The target was a Bacillota nucleoside diphosphate kinase: MAVEQTYIMLKPDAIQRQLLGEIISRIERKGYQIVQAKLMDLDSEIIANHYAHLLEQNFYSKLEAYMLSGPVFAMIVEGEEAIQGMRTLMGPTNVFAAMPGTIRGDFATDLTYNTIHGSDSPEAAEVEIKQFFG

The starting design was a 63-residue minibinder: QNRRENYKGFSSDSMQDLIEILELLIKDYEEEIARGEDREENAMIVRELRELIEILEEMLEER

The two are predicted to dock like this:
Amino acid sequence: MAVEQTYIMLKPDAIQRQLLGEIISRIERKGYQIVQAKLMDLDSEIIANHYAHLLEQNFYSKLEAYMLSGPVFAMIVEGEEAIQGMRTLMGPTNVFAAMPGTIRGDFATDLTYNTIHGSDSPEAAEVEIKQFFG
Amino acid sequence: QNRRENYKGFSSDSMQDLIEILELLIKDYEEEIARGEDREENAMIVRELRELIEILEEMLEER
């Protein structure tokens, strides 16, 4: 039976609103395992790796400055169908379409502060895990 | 350039995060234009940012 991993990140708004423990509890109650986790400040190297195609743009330095605005809580979450299972638990990217009971449906109040980021495909998970934990 | 290819590995959340930041950048550059600072260069940057947002929004709608 193949175990799947996905990348999950709590955004600075979730940390500021003190939702870290609640969100971790929901992940564990769903039956998934958090196999790596770190509270981290993004840095120029991580941002440059993620946005390598934008490095030569006139606006890159301002983009980087916005990305350095606060800490995130990054996790690798593991379990059967973890990519789709976490997407279901999180709710859709459009927070106003998110059902009550999902993380976004219960806690997100606008598109700018949608609380949580998660991989939505195996390809995205592989890239994001390498960028933030590799 | 295959601009969409740059984002095929991005999750929907990553594309939305980038859109939000690009909108903040546009606001900053528009304030510089209003102050008369590098108006032609900043207008070109705003146009580039809007084109990128449109690409990302189209990709999000396809998902």

The target site combined a polar pocket (K11, R87, T93, R104, H117), an acidic edge (D120, E128) and a largely aromatic and hydrophobic surface running from H50 to M67. The binder's second helix spanned these regions, flanked by its first and third. All structures and outcomes here were computed, and none was measured. Edited residues are the binder's, and their contact partners are the target's.

## Design 1

S11D replaced a loop serine hydrogen-bonded to E128, and L18A shortened a second-helix leucine resting on Y51. The pair was predicted to destabilize the complex severely. No reliable pose emerged, but charge repulsion and lost packing were both plausible causes.

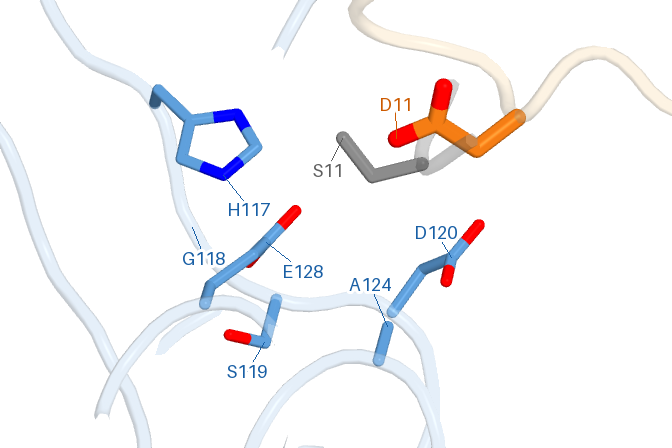
S11D near target D120 and E128, with the old side chain gray, the new one orange and target residues blue. Dashes in these pictures mark polar contacts in a single prediction; a bond that most other predictions lack is treated as absent in the text.

## Design 2

Y7Q changed a first-helix tyrosine hydrogen-bonded to H53. D13Q neutralized a second-helix aspartate that formed salt bridges with R87 and R104 and hydrogen bonds with T93 and the G118 backbone. Predicted binding was far weaker. The binder could not be placed confidently, perhaps because that charged network had anchored it.

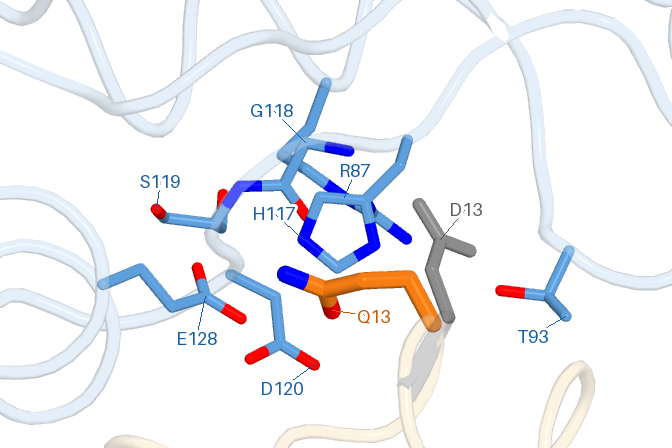
D13Q laid onto the earlier pose, near target R87, T93 and G118.

## Design 3

G9L altered a loop glycine grazing A124, L24K a second-helix contact with Y66, and I45L a third-helix contact with N58 and F59. Expected affinity hardly moved. L9 reached V127 and K24 kept Y66, while L45 only brushed N58, so gains and losses may have cancelled.

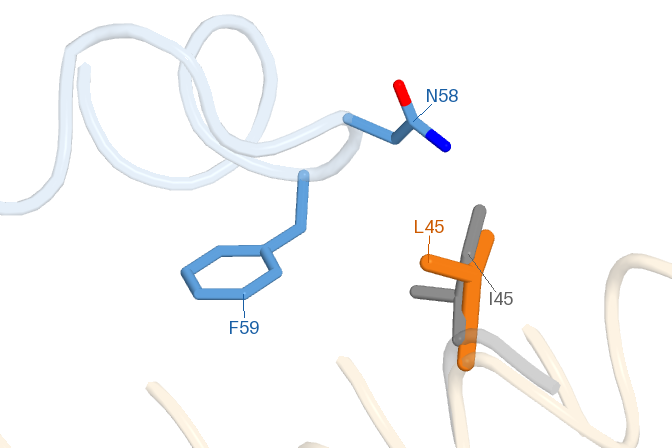
I45L beside target N58 and F59.

## Design 4

In the second helix, D17E lengthened an acid paired with K11, and I21V trimmed a residue lying against L63, Y66 and M67. This was a better predicted binder and became the incumbent. E17 kept the salt bridge and added a hydrogen bond to H117, while V21 retained its partners. The acid's longer reach probably helped, although it was not tested alone.

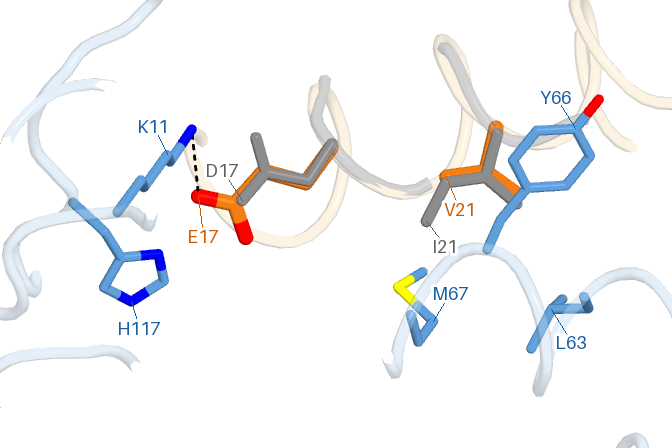
D17E and I21V with target K11, H117, L63, Y66 and M67.

## Design 5

L25M changed a second-helix leucine nestled among F59, K62, L63 and Y66, and L52V a third-helix leucine just reaching L54. Predicted affinity was similar, and the incumbent stayed. Methionine kept the same partners, suggesting tolerance for another hydrophobic shape, and V52 gave up only a marginal contact.

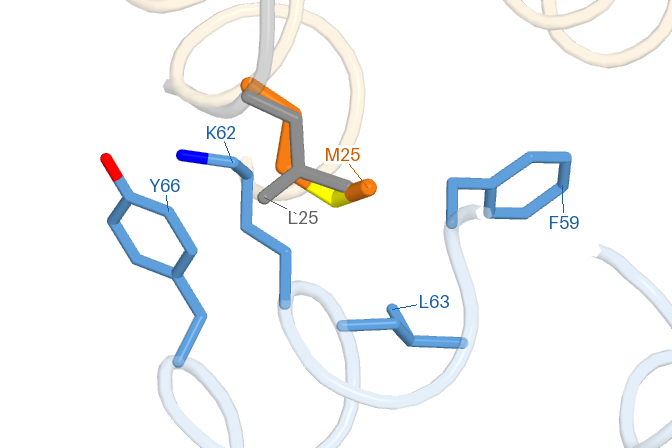
L25M among target F59, K62, L63 and Y66.

## Design 6

Y7F removed the hydroxyl bonded to H53, L25I reshaped the residue between F59 and Y66, and E40R reversed a charge outside the interface. Modelled stability was essentially unchanged. F7 still touched H53. I25 lost F59, but binder L22 picked it up, possibly compensating.

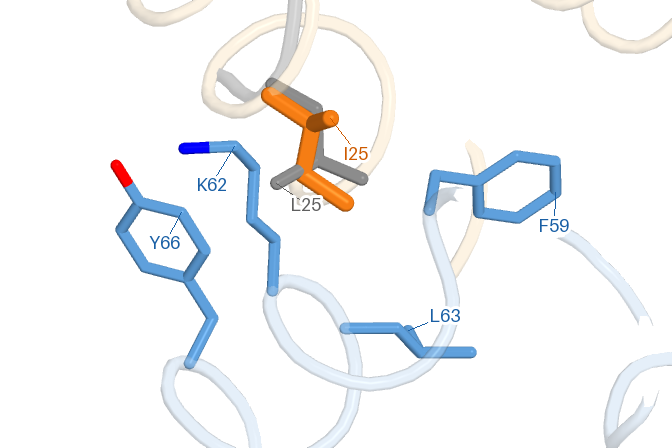
L25I with target F59, K62, L63 and Y66.

## Design 7

D13N removed the charge facing R87 and R104, while L24F enlarged a contact with Y66. Together they were expected to reduce affinity sharply. The pose shifted: F24 touched Y66 and Y113, and N13 lay against R87 and D120 without the former salt bridges or hydrogen bonds. The pocket apparently needed a carboxylate, not merely a group of similar size.

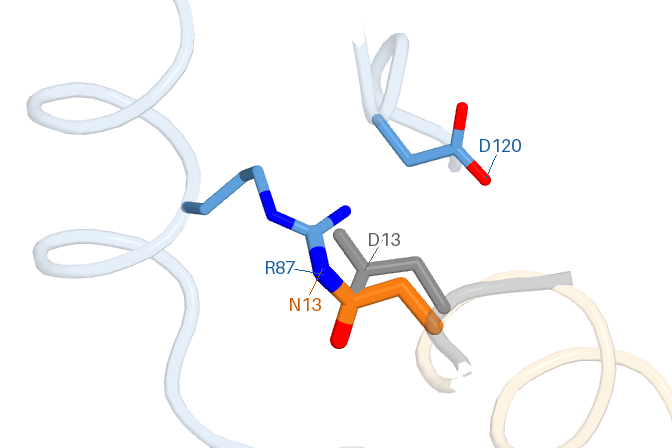
D13N near target R87 and D120, with the old binder laid onto the new pose.

## Design 8

N6Y enlarged a first-helix residue touching H53, and S14A removed a second-helix hydroxyl bonded to E128. The design was predicted to bind more weakly. Y6 gained hydrogen bonds to H53 and the H50 backbone, whereas A14 made little contact. Either the lost serine bond or the tyrosine's bulk may have been responsible.

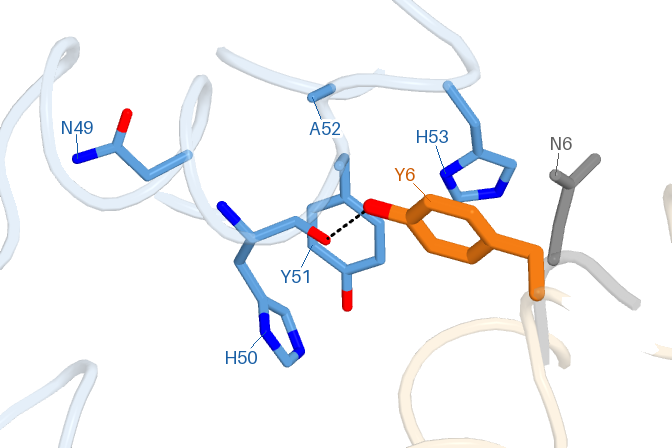
N6Y beside target H50 and H53.

## Design 9

N6G and S14G stripped the side chains contacting H53 and E128, and V21I restored isoleucine against L63, Y66 and M67. Predicted binding stayed about level with the incumbent's. Both glycines made only faint contact, and I21 kept the same partners. The S14 hydrogen bond thus seemed dispensable, and D17E looked the likelier source of design 4's gain.

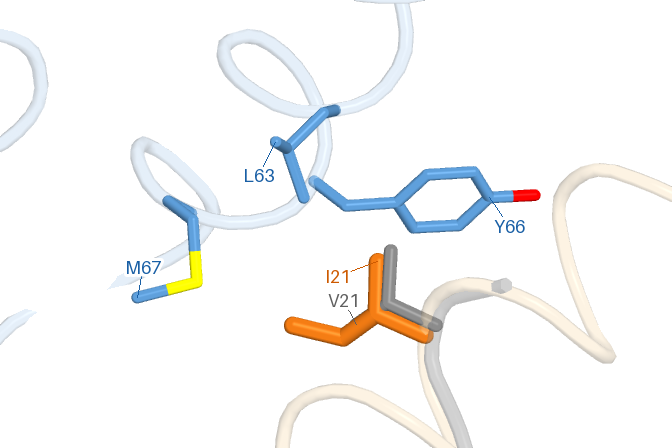
V21I against target L63, Y66 and M67.

## Design 10

F10Y added a hydroxyl to a loop ring touching H50, Y51 and H53. In the third helix, M44S changed a noncontacting residue and I45S one resting on N58 and F59. The result was a poorer predicted binder. Y10 bonded to the H50 backbone and S45 to N58, which perhaps failed to repay lost packing against H53 and F59.

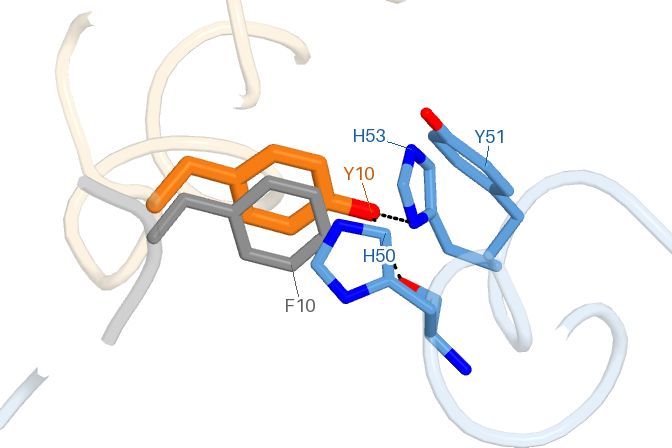
F10Y with target H50, Y51 and H53.

## Design 11

Y7L replaced the ring bonded to H53, while L25I and I45T changed two residues touching F59. Computed affinity was about the same. L7 left the interface, I25 and T45 lost F59, and T45 bonded to N58. New contacts from binder L18 to L54 and L63 may have offset the losses.

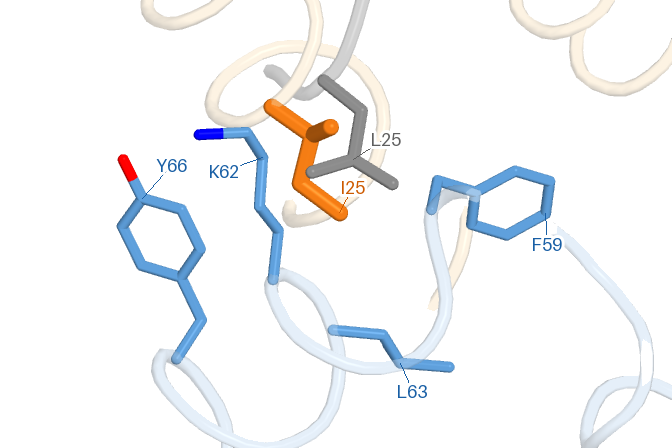
L25I beside target F59, K62, L63 and Y66.

## Design 12

N6D placed an acid at a contact with H53, while L25I and the third-helix edit L49I reshaped two leucines touching F59. The combination was predicted to stabilize the complex and became the incumbent. All three kept their partners, while binder L18 gained L63, L22 gained F59 and Y29 lost it. Hydrophobic fit may have improved, though L25I had brought no net gain in other combinations.

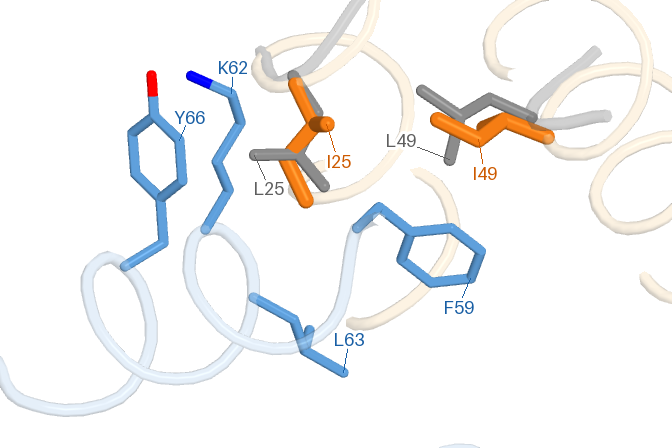
L25I and L49I with target F59, K62, L63 and Y66.

## Design 13

L24F enlarged the contact with Y66, E32D shortened a second-helix acid paired with K62, and L52K charged a residue skimming L54 and F59. Expected affinity fell steeply. F24 added T112, D32 lost the salt bridge, and K52 pressed against L54, Q57 and F59. Breaking an ion pair and placing charge against hydrophobic residues could both have been costly.

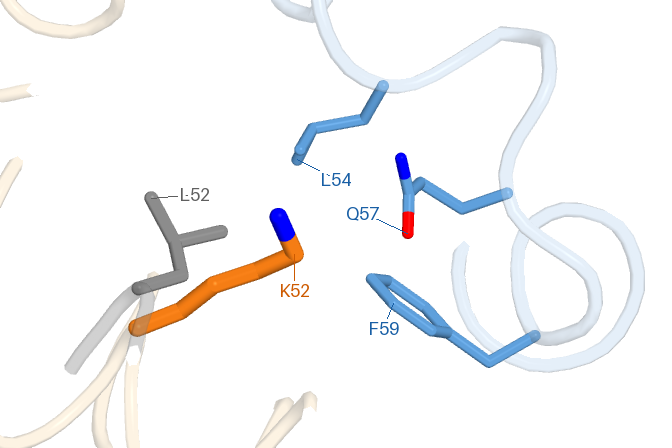
L52K near target L54, Q57 and F59.

## Design 14

F10L removed the ring against H50, Y51 and H53, and S12H enlarged a second-helix serine hydrogen-bonded to D120. This was a far poorer predicted binder. H12 preserved the bonds to D120, but L10 touched only H50. Lost aromatic packing was a likely cause, though the histidine could have contributed.

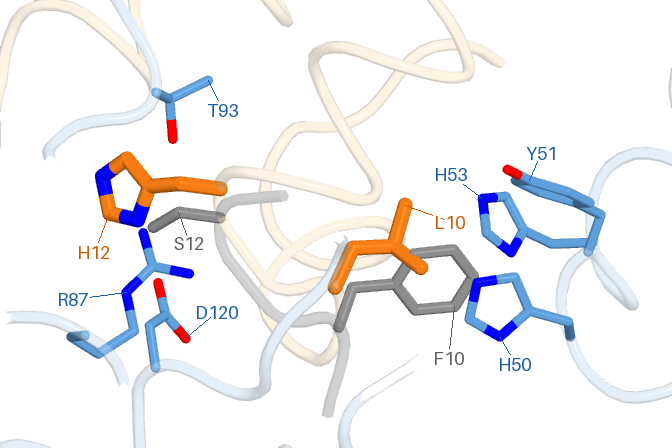
F10L and S12H with target H50, Y51, H53 and D120.

## Design 15

G9I filled out the glycine skirting E123, A124 and V127, and Y29Q replaced a second-helix ring lying on K62. The edits were expected to reduce affinity. I9 packed against V127, and Q29 hydrogen-bonded to K62. The ring may have suited lysine's aliphatic stem better, or the branched isoleucine may have strained the loop.

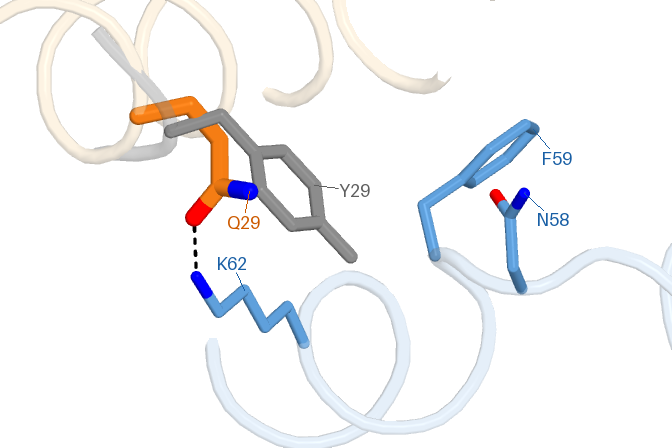
Y29Q near target N58, F59 and K62.

## Design 16

F10L again removed the ring beside H50, Y51 and H53. E32F replaced the acid paired with K62, and R63K the binder's terminal arginine, paired with D120. The modelled complex was strongly destabilized. L10 kept H50 and Y51, K63 kept its salt bridge, and F32 merely leaned on K62. The lost ring and lost acid were both suspects.

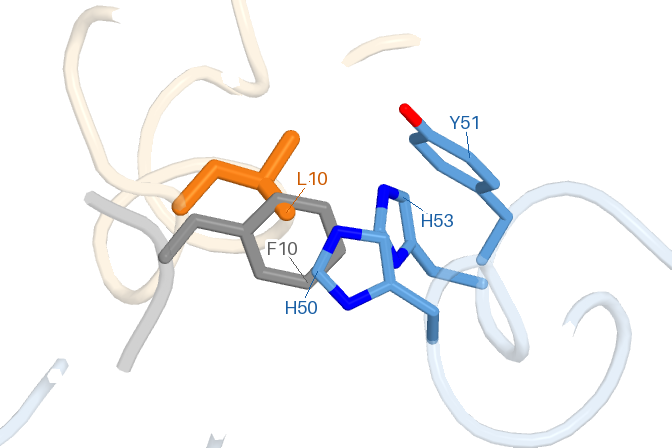
F10L beside target H50, Y51 and H53.

## Design 17

Y7F removed the hydroxyl bonded to H53, G9L extended the glycine near V127, and M15L changed a second-helix residue without lasting target contact. The design was predicted to bind more tightly and became the incumbent. F7 moved onto L54, L9 covered V127, and binder R3 bonded to the H53 backbone. Added hydrophobic contact may have helped, although Y7F and G9L had each appeared in neutral designs.

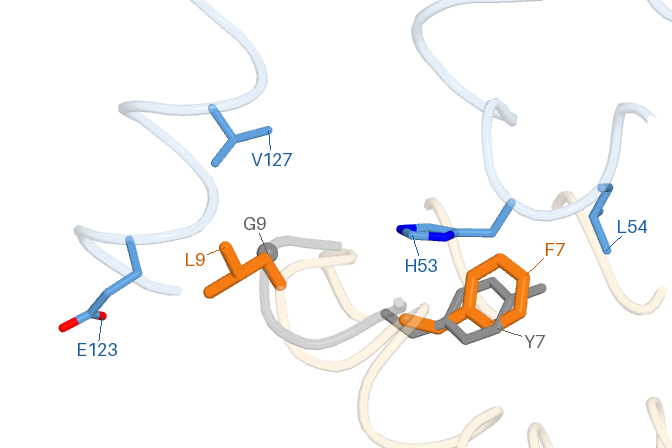
Y7F and G9L with target H53, L54, E123 and V127.

## Design 18

D6P replaced an acid bonded to H53, F10D the ring on H50 and Y51, and Y29Q the ring on F59 and K62. Predicted affinity dropped greatly. P6 touched H53, D10 bonded to it and Q29 bonded to K62, while binder E17 lost its bond to H117. Polar contacts seemed poor substitutes for aromatic packing, and proline may have disturbed the first helix.

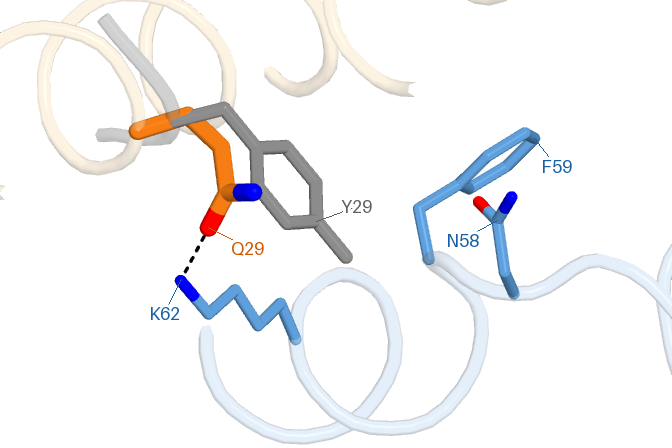
Y29Q beside target N58, F59 and K62.

## Design 19

Along the second helix, D13T removed the acid bridging R87 and R104, L22Y enlarged a contact with F59, and D28N neutralized an acid bonded to Y66. The design was predicted to bind far more weakly. It had no dependable pose to interpret, but the outcome matched the other replacements of D13.

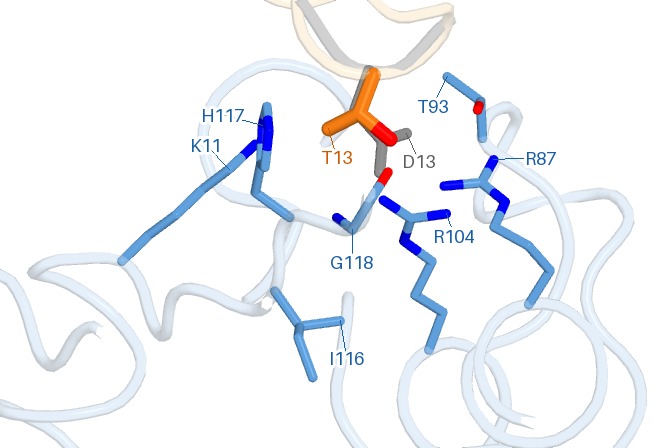
D13T laid onto the earlier pose, near target R87, T93 and R104.

## The overall best and its interface

Design 17 was the best overall, a far better predicted binder than the start. It carried N6D, Y7F, G9L, M15L, D17E, I21V, L25I and L49I: QNRREDFKLFSSDSLQELIEVLELIIKDYEEEIARGEDREENAMIVREIRELIEILEEMLEER

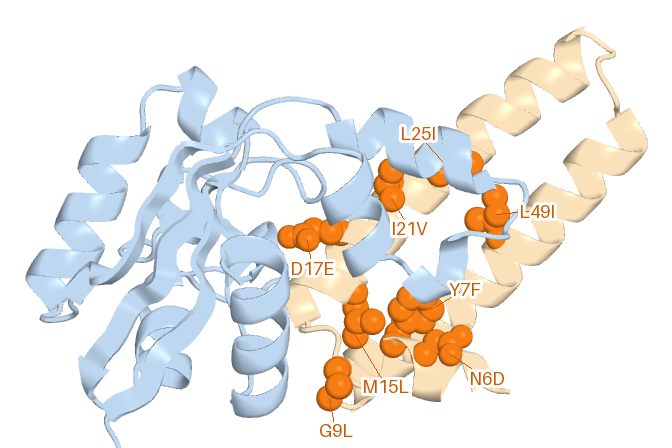
The final complex, with the target pale blue, the binder pale orange and side chains that differ from the start as orange spheres.

Because edits always came in groups, preferences at single positions remained inferences. In the polar pocket, the predictions favored binder D13 against R87 and R104, with E17 reaching both K11 and H117. They also favored binder F10 against H50 and Y51, and Y29 and E32 against K62. The binder's small polar S11 and S12 met the acidic edge.

Elsewhere, the predictions favored hydrophobic binder side chains: L18, V21, L22, I25 and I49 across the target's Y51-to-Y66 surface, F7 on L54 and L9 on V127. Binder positions 7, 21 and 25 tolerated several hydrophobic shapes. The predictions disfavored designs that replaced D13, F10, Y29 or E32, put lysine at position 52, or combined an acid at 11 with alanine at 18.